# Side-chain swaps in an antibody Fv against a helix-turn-helix protein

The surface this antibody Fv covered comprised an early helix of the target, the loop and helix just beyond it, and one face of a later helix. The target was a helix-turn-helix domain-containing protein from Pseudomonadota.

Target sequence: MQSQLLSPKQLADRSGWPVARIRNLIAKQEIRHVRIGGSLFLPENAVDEYLAANMVEPKQKALVLVDSASRV

Starting Fv: VH: EVQLVESGGGLVQPGGSLRLSCAASGFIFSYYPMNWVRQAPGKGLEWVGQIENKASGYTTHYAESVKGRFTISRDDSKNSLYLQMNSLKTEDTAVYYCARGLQERPIGFRGWGQGTTVTVSS VL: DIVMTQTPLSLSVTPGQPASISCKSSQSLLDSDGNTGLNWVLQKPGQSPQRLIYEVSTRVSGVPDRFSGSGSGTDFTLKISRVEAEDVGVYYCMQTLKLYTFGQGTKLEIK

All structures and binding outcomes here were predicted, not measured. Numbering is sequential along each chain and follows no antibody scheme.

In the starting model, heavy CDR-H3 lay along target R14 to W17 and reached R21, while heavy CDR-H1 covered target D48, L51 and A52 on the later helix. The light chain met target K9, Q10 and D13. Each step made one swap in the current lead, initially the starting Fv.

## Heavy L102->G

With heavy L102->G, binding to the target would probably be compromised. This CDR-H3 leucine had rested against target S15 and G16, and the glycine variant could not be placed reliably. Glycine removes the packing surface and loosens the backbone, and either could have mattered. The leucine stayed.

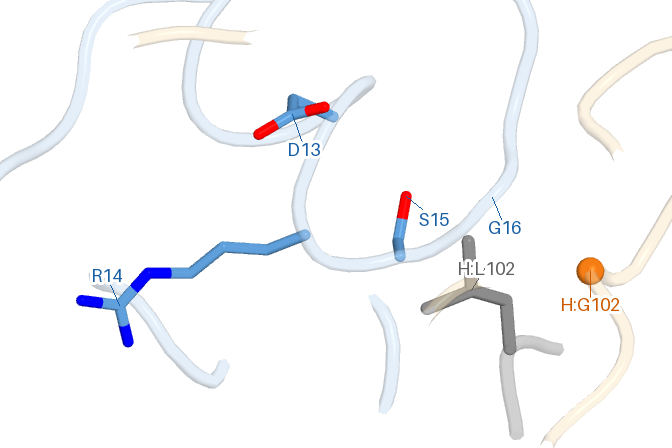
Heavy L102->G near target D13, R14, S15 and G16, with the old side chain gray, the new residue orange and the target's residues blue. The close-ups each come from a single predicted structure, whose polar contacts are dashed; the text counts only contacts that most of the models share.

## Heavy Y31->L

Heavy Y31->L against the current lead: the predicted advantage went to the lead. In CDR-H1, the tyrosine had lain against target D48 and L51 and hydrogen-bonded to the A52 backbone. Leucine gave no dependable model of the complex. It offers neither a ring nor a hydroxyl, so hydrophobicity alone seemed insufficient here.

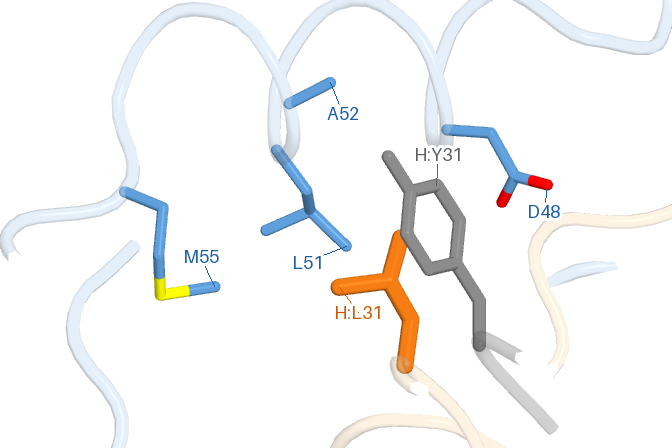
Heavy Y31->L beside target D48, L51, A52 and M55.

## Heavy R105->K

Heavy R105->K was predicted to give the target a looser partner. The CDR-H3 arginine had covered target G16 and hydrogen-bonded to the backbone of G16 and W17. Lysine kept the charge, yet the binding mode became uncertain, suggesting that the guanidinium's spread of hydrogen-bond donors mattered.

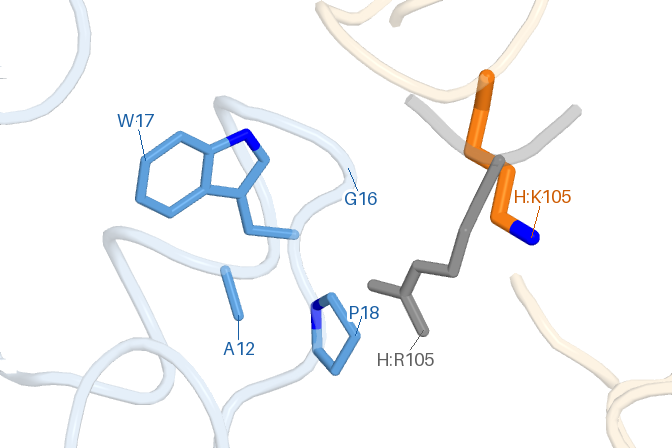
Heavy R105->K beside target A12, G16, W17 and P18.

## Heavy R105->Y

Swapping heavy R105->Y would probably weaken binding. No trustworthy arrangement emerged to replace the arginine's bonds to target G16 and W17. Tyrosine has a flat surface and a hydroxyl but, like lysine, presumably could not bridge neighbouring backbone carbonyls as arginine can. The lead kept R105.

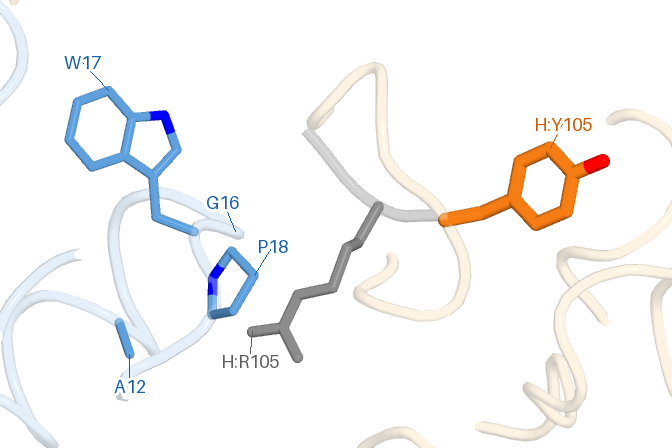
Heavy R105->Y, laid onto the earlier design's pose, with target A12, G16, W17 and P18.

## Heavy R110->A

Between heavy R110->A and the current lead, predicted binding favored the variant. This framework arginine had pressed against target R14, putting like charges close together. Alanine still touched R14, and relief of that repulsion was the likely benefit. Nearby, heavy L102 gained contact with target R14, while heavy Q103 lost its contact with target L51. The variant became the current lead.

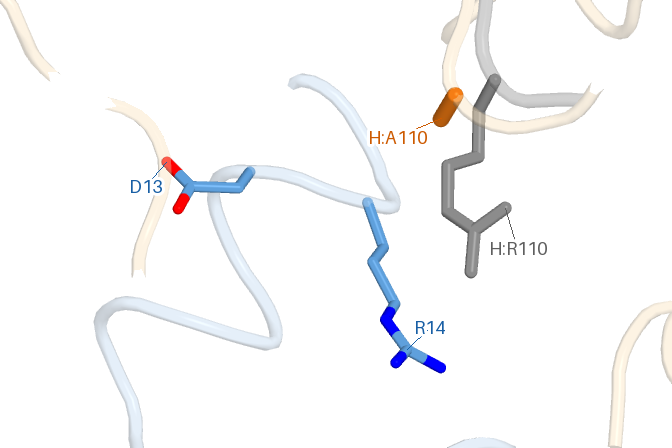
Heavy R110->A beside target D13 and R14.

## Heavy L102->I

With heavy L102->I, the target was expected to find the Fv a looser partner. The leucine now lay against target R14, S15 and G16, whereas its isomer left the complex poorly defined. Isoleucine branches closer to the backbone, so this result, taken with glycine's, suggested a need for leucine's particular shape. The swap was dropped.

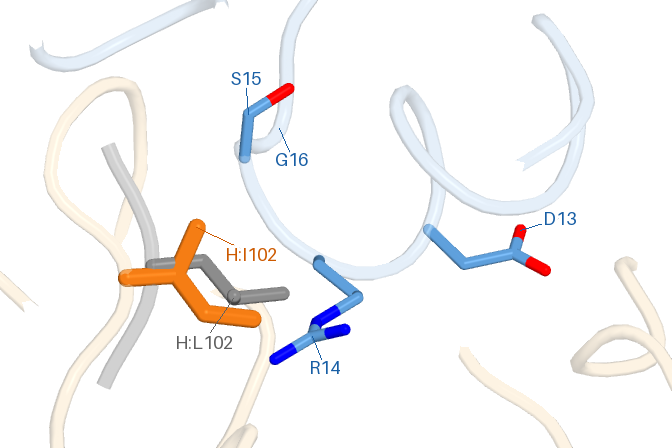
Heavy L102->I beside target D13, R14, S15 and G16.

## Heavy Y31->W

Heavy Y31->W would probably impair binding. In the current lead, the tyrosine touched target D48, L51 and M55 and bonded to the A52 backbone. Tryptophan preserved that packing and extended it to A52, but lost the hydrogen bond. A larger ring apparently did not make up for the hydroxyl, and tyrosine stayed.

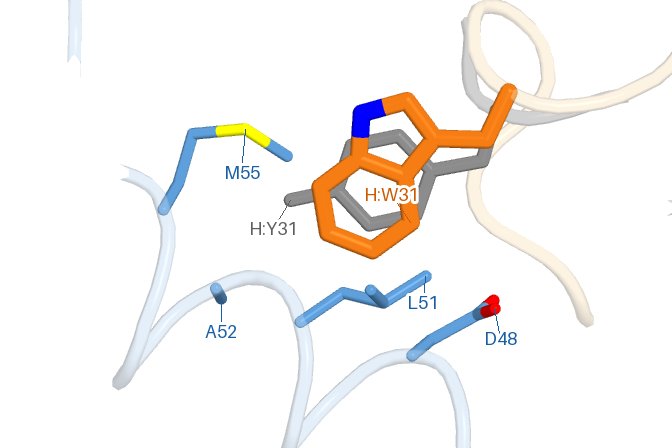
Heavy Y31->W beside target D48, L51, A52 and M55.

## Heavy Q103->L

Heavy Q103->L against the current lead: the computed binding advantage went to the variant. The CDR-H3 glutamine had made a main-chain hydrogen bond with target S15 and a side-chain bond to W17. Leucine kept the first, gave up the second, and nestled against target S15, W17 and L51. A patch lined by tryptophan and leucine plausibly rewarded nonpolar burial more than a polar bond. The swap joined heavy A110 in the lead.

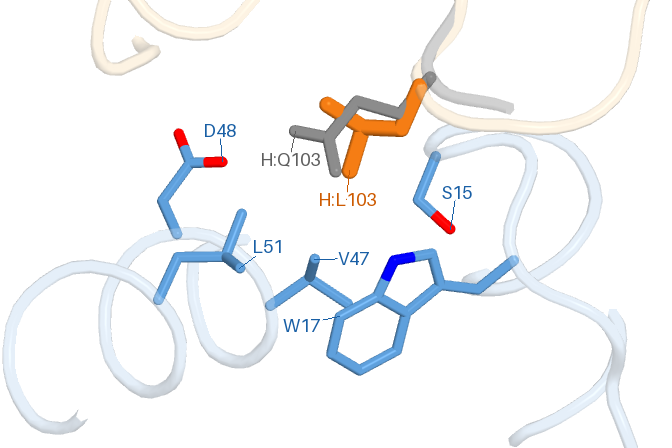
Heavy Q103->L among target S15, W17, V47, D48 and L51.

## Heavy Y31->V

Heavy Y31->V made the Fv a looser partner in the prediction. Valine reached only target D48, losing L51, M55 and the bond to A52, probably because it was too short to span the helix face.

Other contacts shifted too. Heavy Y32 met target S15 and the heavy G26 backbone bonded to target R14, but R14 also left heavy A110 and sat near the like charge of heavy R100. The lead was unchanged.

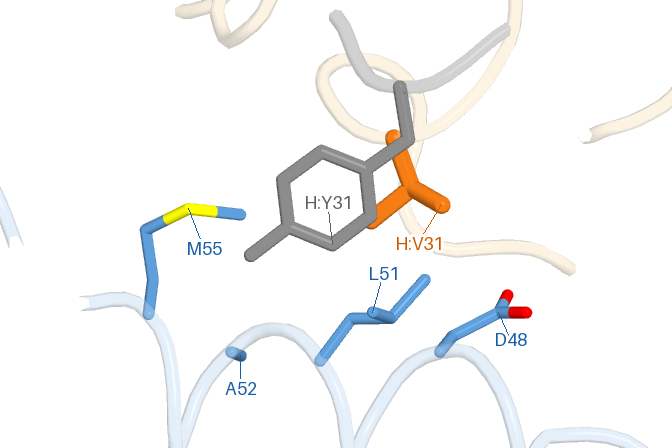
Heavy Y31->V beside target D48, L51, A52 and M55.

## Heavy L103->F

With heavy L103->F, binding would probably be severely compromised. Phenylalanine still touched target L51, but lost the leucine's packing against S15 and W17 and its main-chain bond to S15. Heavy R105 also lost its bond to the target W17 backbone, although heavy I107 gained contact with target G16. The ring seemed too bulky to fit without disturbing the loop, and leucine was retained.

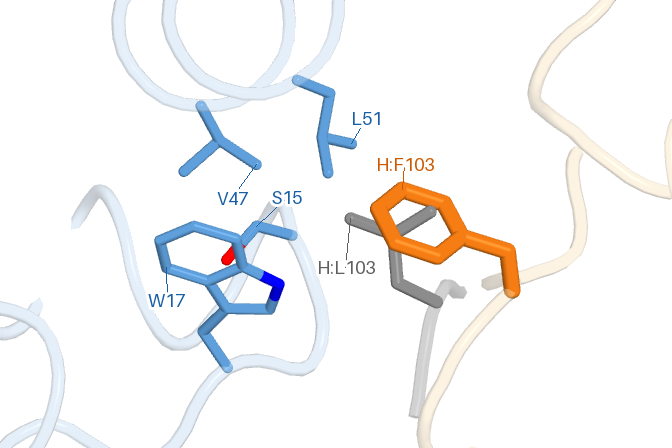
Heavy L103->F among target S15, W17, V47 and L51.

## Heavy L102->K

Set against heavy L102->K, the current lead held a large advantage in predicted binding. Leucine had fitted against target R14, S15 and G16, and the lysine variant found no convincing placement. Besides changing the shape, as glycine and isoleucine had, lysine would bring a positive charge near R14, which may explain the heavier penalty.

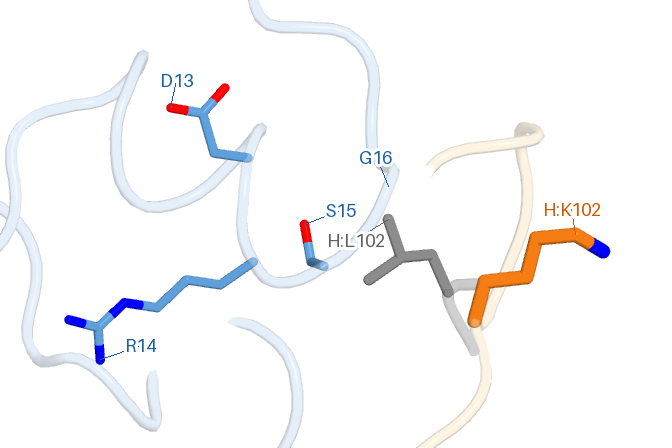
Heavy L102->K beside target D13, R14, S15 and G16.

## Heavy Y32->R

Heavy Y32->R was predicted to leave the target with a far looser partner. This CDR-H1 tyrosine had both leaned on target D48 and hydrogen-bonded to it. Arginine might in principle pair with that aspartate, but no reliable complex emerged. Losing the ring and adding charge near target R14 were both possible causes. Tyrosine stayed.

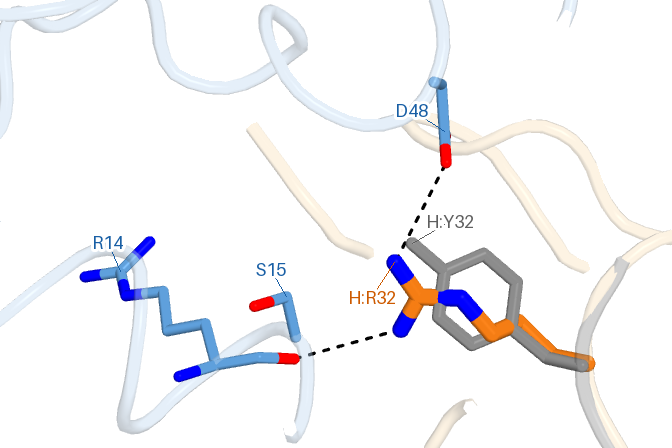
Heavy Y32->R beside target R14, S15 and D48.

## Heavy E104->Q

Swapping heavy E104->Q would probably reduce binding. The CDR-H3 glutamate had formed a salt bridge with target R21. Glutamine made a neutral hydrogen bond to R21 instead and added contact with target P18. Since the two side chains are nearly the same size, the loss pointed to charge, and the lead kept glutamate.

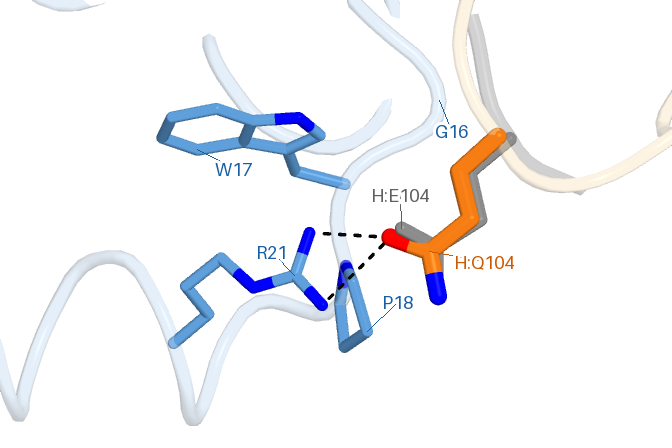
Heavy E104->Q beside target G16, W17, P18 and R21.

## Heavy L103->N

Heavy L103->N against the current lead: predicted binding favored the lead by a wide margin. Where leucine had engaged target S15, W17 and L51, asparagine made no lasting contact, and heavy R105 lost its bond to the W17 backbone. Asparagine was probably too short and polar for the patch. Together with glutamine and phenylalanine, it suggested that both size and hydrophobicity mattered.

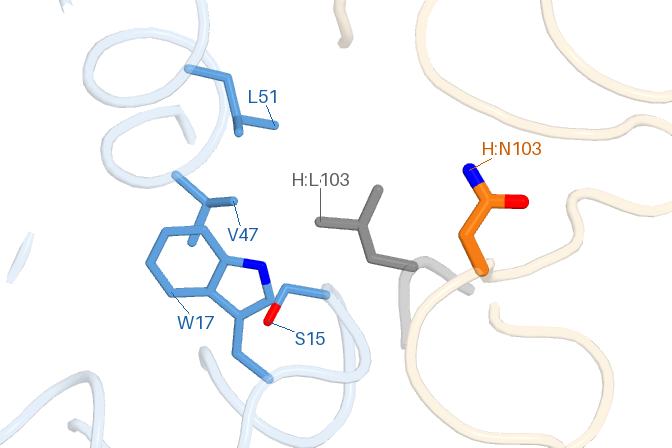
Heavy L103->N among target S15, W17, V47 and L51.

## Heavy E104->G

With heavy E104->G, the target was expected to hold the Fv less tightly. The salt bridge to target R21 disappeared, and glycine made no consistent contact. Heavy R105 lost its bond to the target W17 backbone, perhaps because the loop was more flexible. New packing of heavy Y31 on target A52 and heavy I107 on target G16 apparently did not compensate, and the swap was dropped.

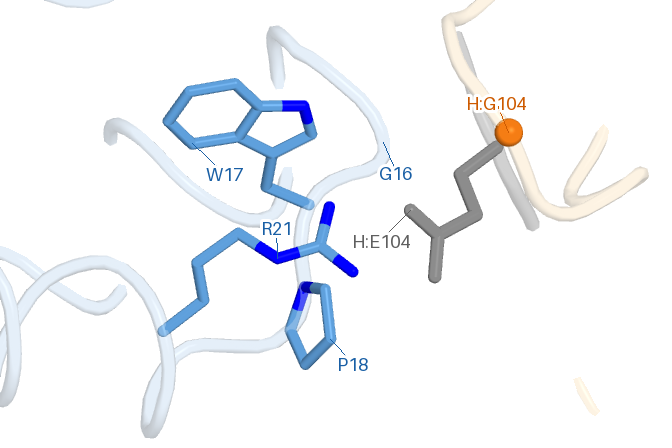
Heavy E104->G beside target G16, W17, P18 and R21.

## Heavy E104->T

Heavy E104->T would probably compromise binding. Threonine only grazed target G16, W17 and R21, with nothing to replace the salt bridge. Glutamine, glycine and threonine differ in shape but all lack a negative charge, which strengthened the case for the ion pair. Glutamate remained.

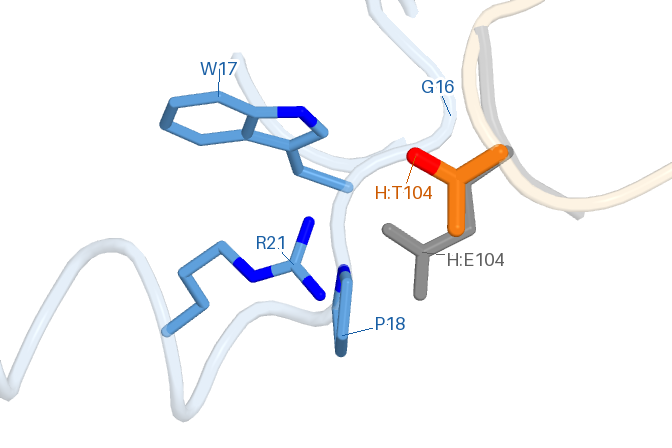
Heavy E104->T beside target G16, W17, P18 and R21.

## Heavy F27->Y

Between heavy F27->Y and the current lead, the modelled binding advantage lay with the lead. Both rings at this CDR-H1 position merely brushed target D48, so the contacts did not explain the difference.

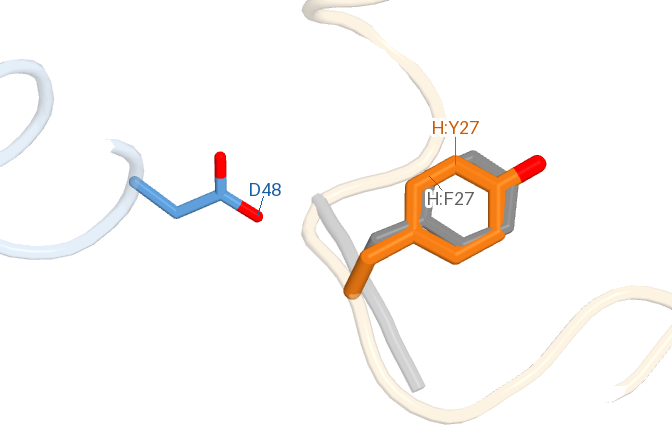
Heavy F27->Y near target D48.

## Heavy A110->H

Heavy A110->H was predicted to give the target a tighter partner. Like alanine, histidine lay against target R14, and elsewhere heavy E104 gained contact with target P18. A mostly neutral imidazole may offer R14 more surface than alanine without arginine's repulsion, although the contacts alone did not establish this. The swap was carried forward.

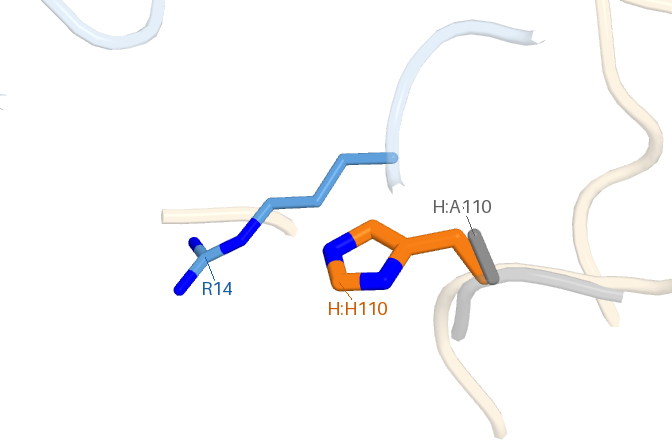
Heavy A110->H beside target R14, with the old binder laid onto the new pose.

## Heavy Q103->L/R110->H

The best design overall carried heavy Q103->L/R110->H, with the light chain unchanged. Its predicted binding was far better than that of the starting Fv, and its interface was modelled with confidence.

Final Fv: VH: EVQLVESGGGLVQPGGSLRLSCAASGFIFSYYPMNWVRQAPGKGLEWVGQIENKASGYTTHYAESVKGRFTISRDDSKNSLYLQMNSLKTEDTAVYYCARGLLERPIGFHGWGQGTTVTVSS VL: DIVMTQTPLSLSVTPGQPASISCKSSQSLLDSDGNTGLNWVLQKPGQSPQRLIYEVSTRVSGVPDRFSGSGSGTDFTLKISRVEAEDVGVYYCMQTLKLYTFGQGTKLEIK

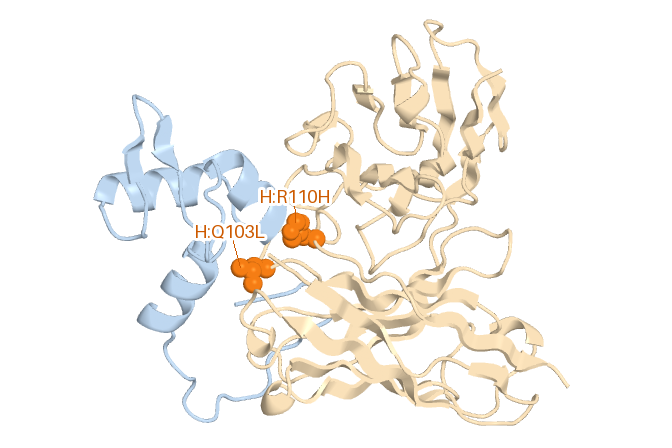
The whole final complex, with the target pale blue, the binder pale orange and the side chains that differ from the start as orange spheres.

## What this target wants from a binder

Along the target's R14 to R21 stretch, the predictions favored a closely fitted heavy CDR-H3. That meant leucine at 102 against target S15 and G16, leucine at 103 against W17 and L51, glutamate at 104 paired with R21, and arginine at 105 bonding to the backbone of G16 and W17. Opposite target R14, they preferred histidine at heavy 110, then alanine, then arginine.

On the later helix, they favored tyrosines at heavy 31 and 32, combining ring packing with hydrogen bonds to target A52 and D48 respectively. Light R51, Y54, R59 and S61 held the patch at target K9, Q10 and D13, but were never varied, so their preferences remained untested.

The predictions argued against adding positive charge near target R14, removing the negative charge facing target R21, and putting a bulky ring or a short polar group at heavy 103. Even conservative swaps at heavy 27, 31, 102 and 105 lowered predicted binding, so this surface appeared to need specific shapes and hydrogen-bond geometry as well as the appropriate class of side chain.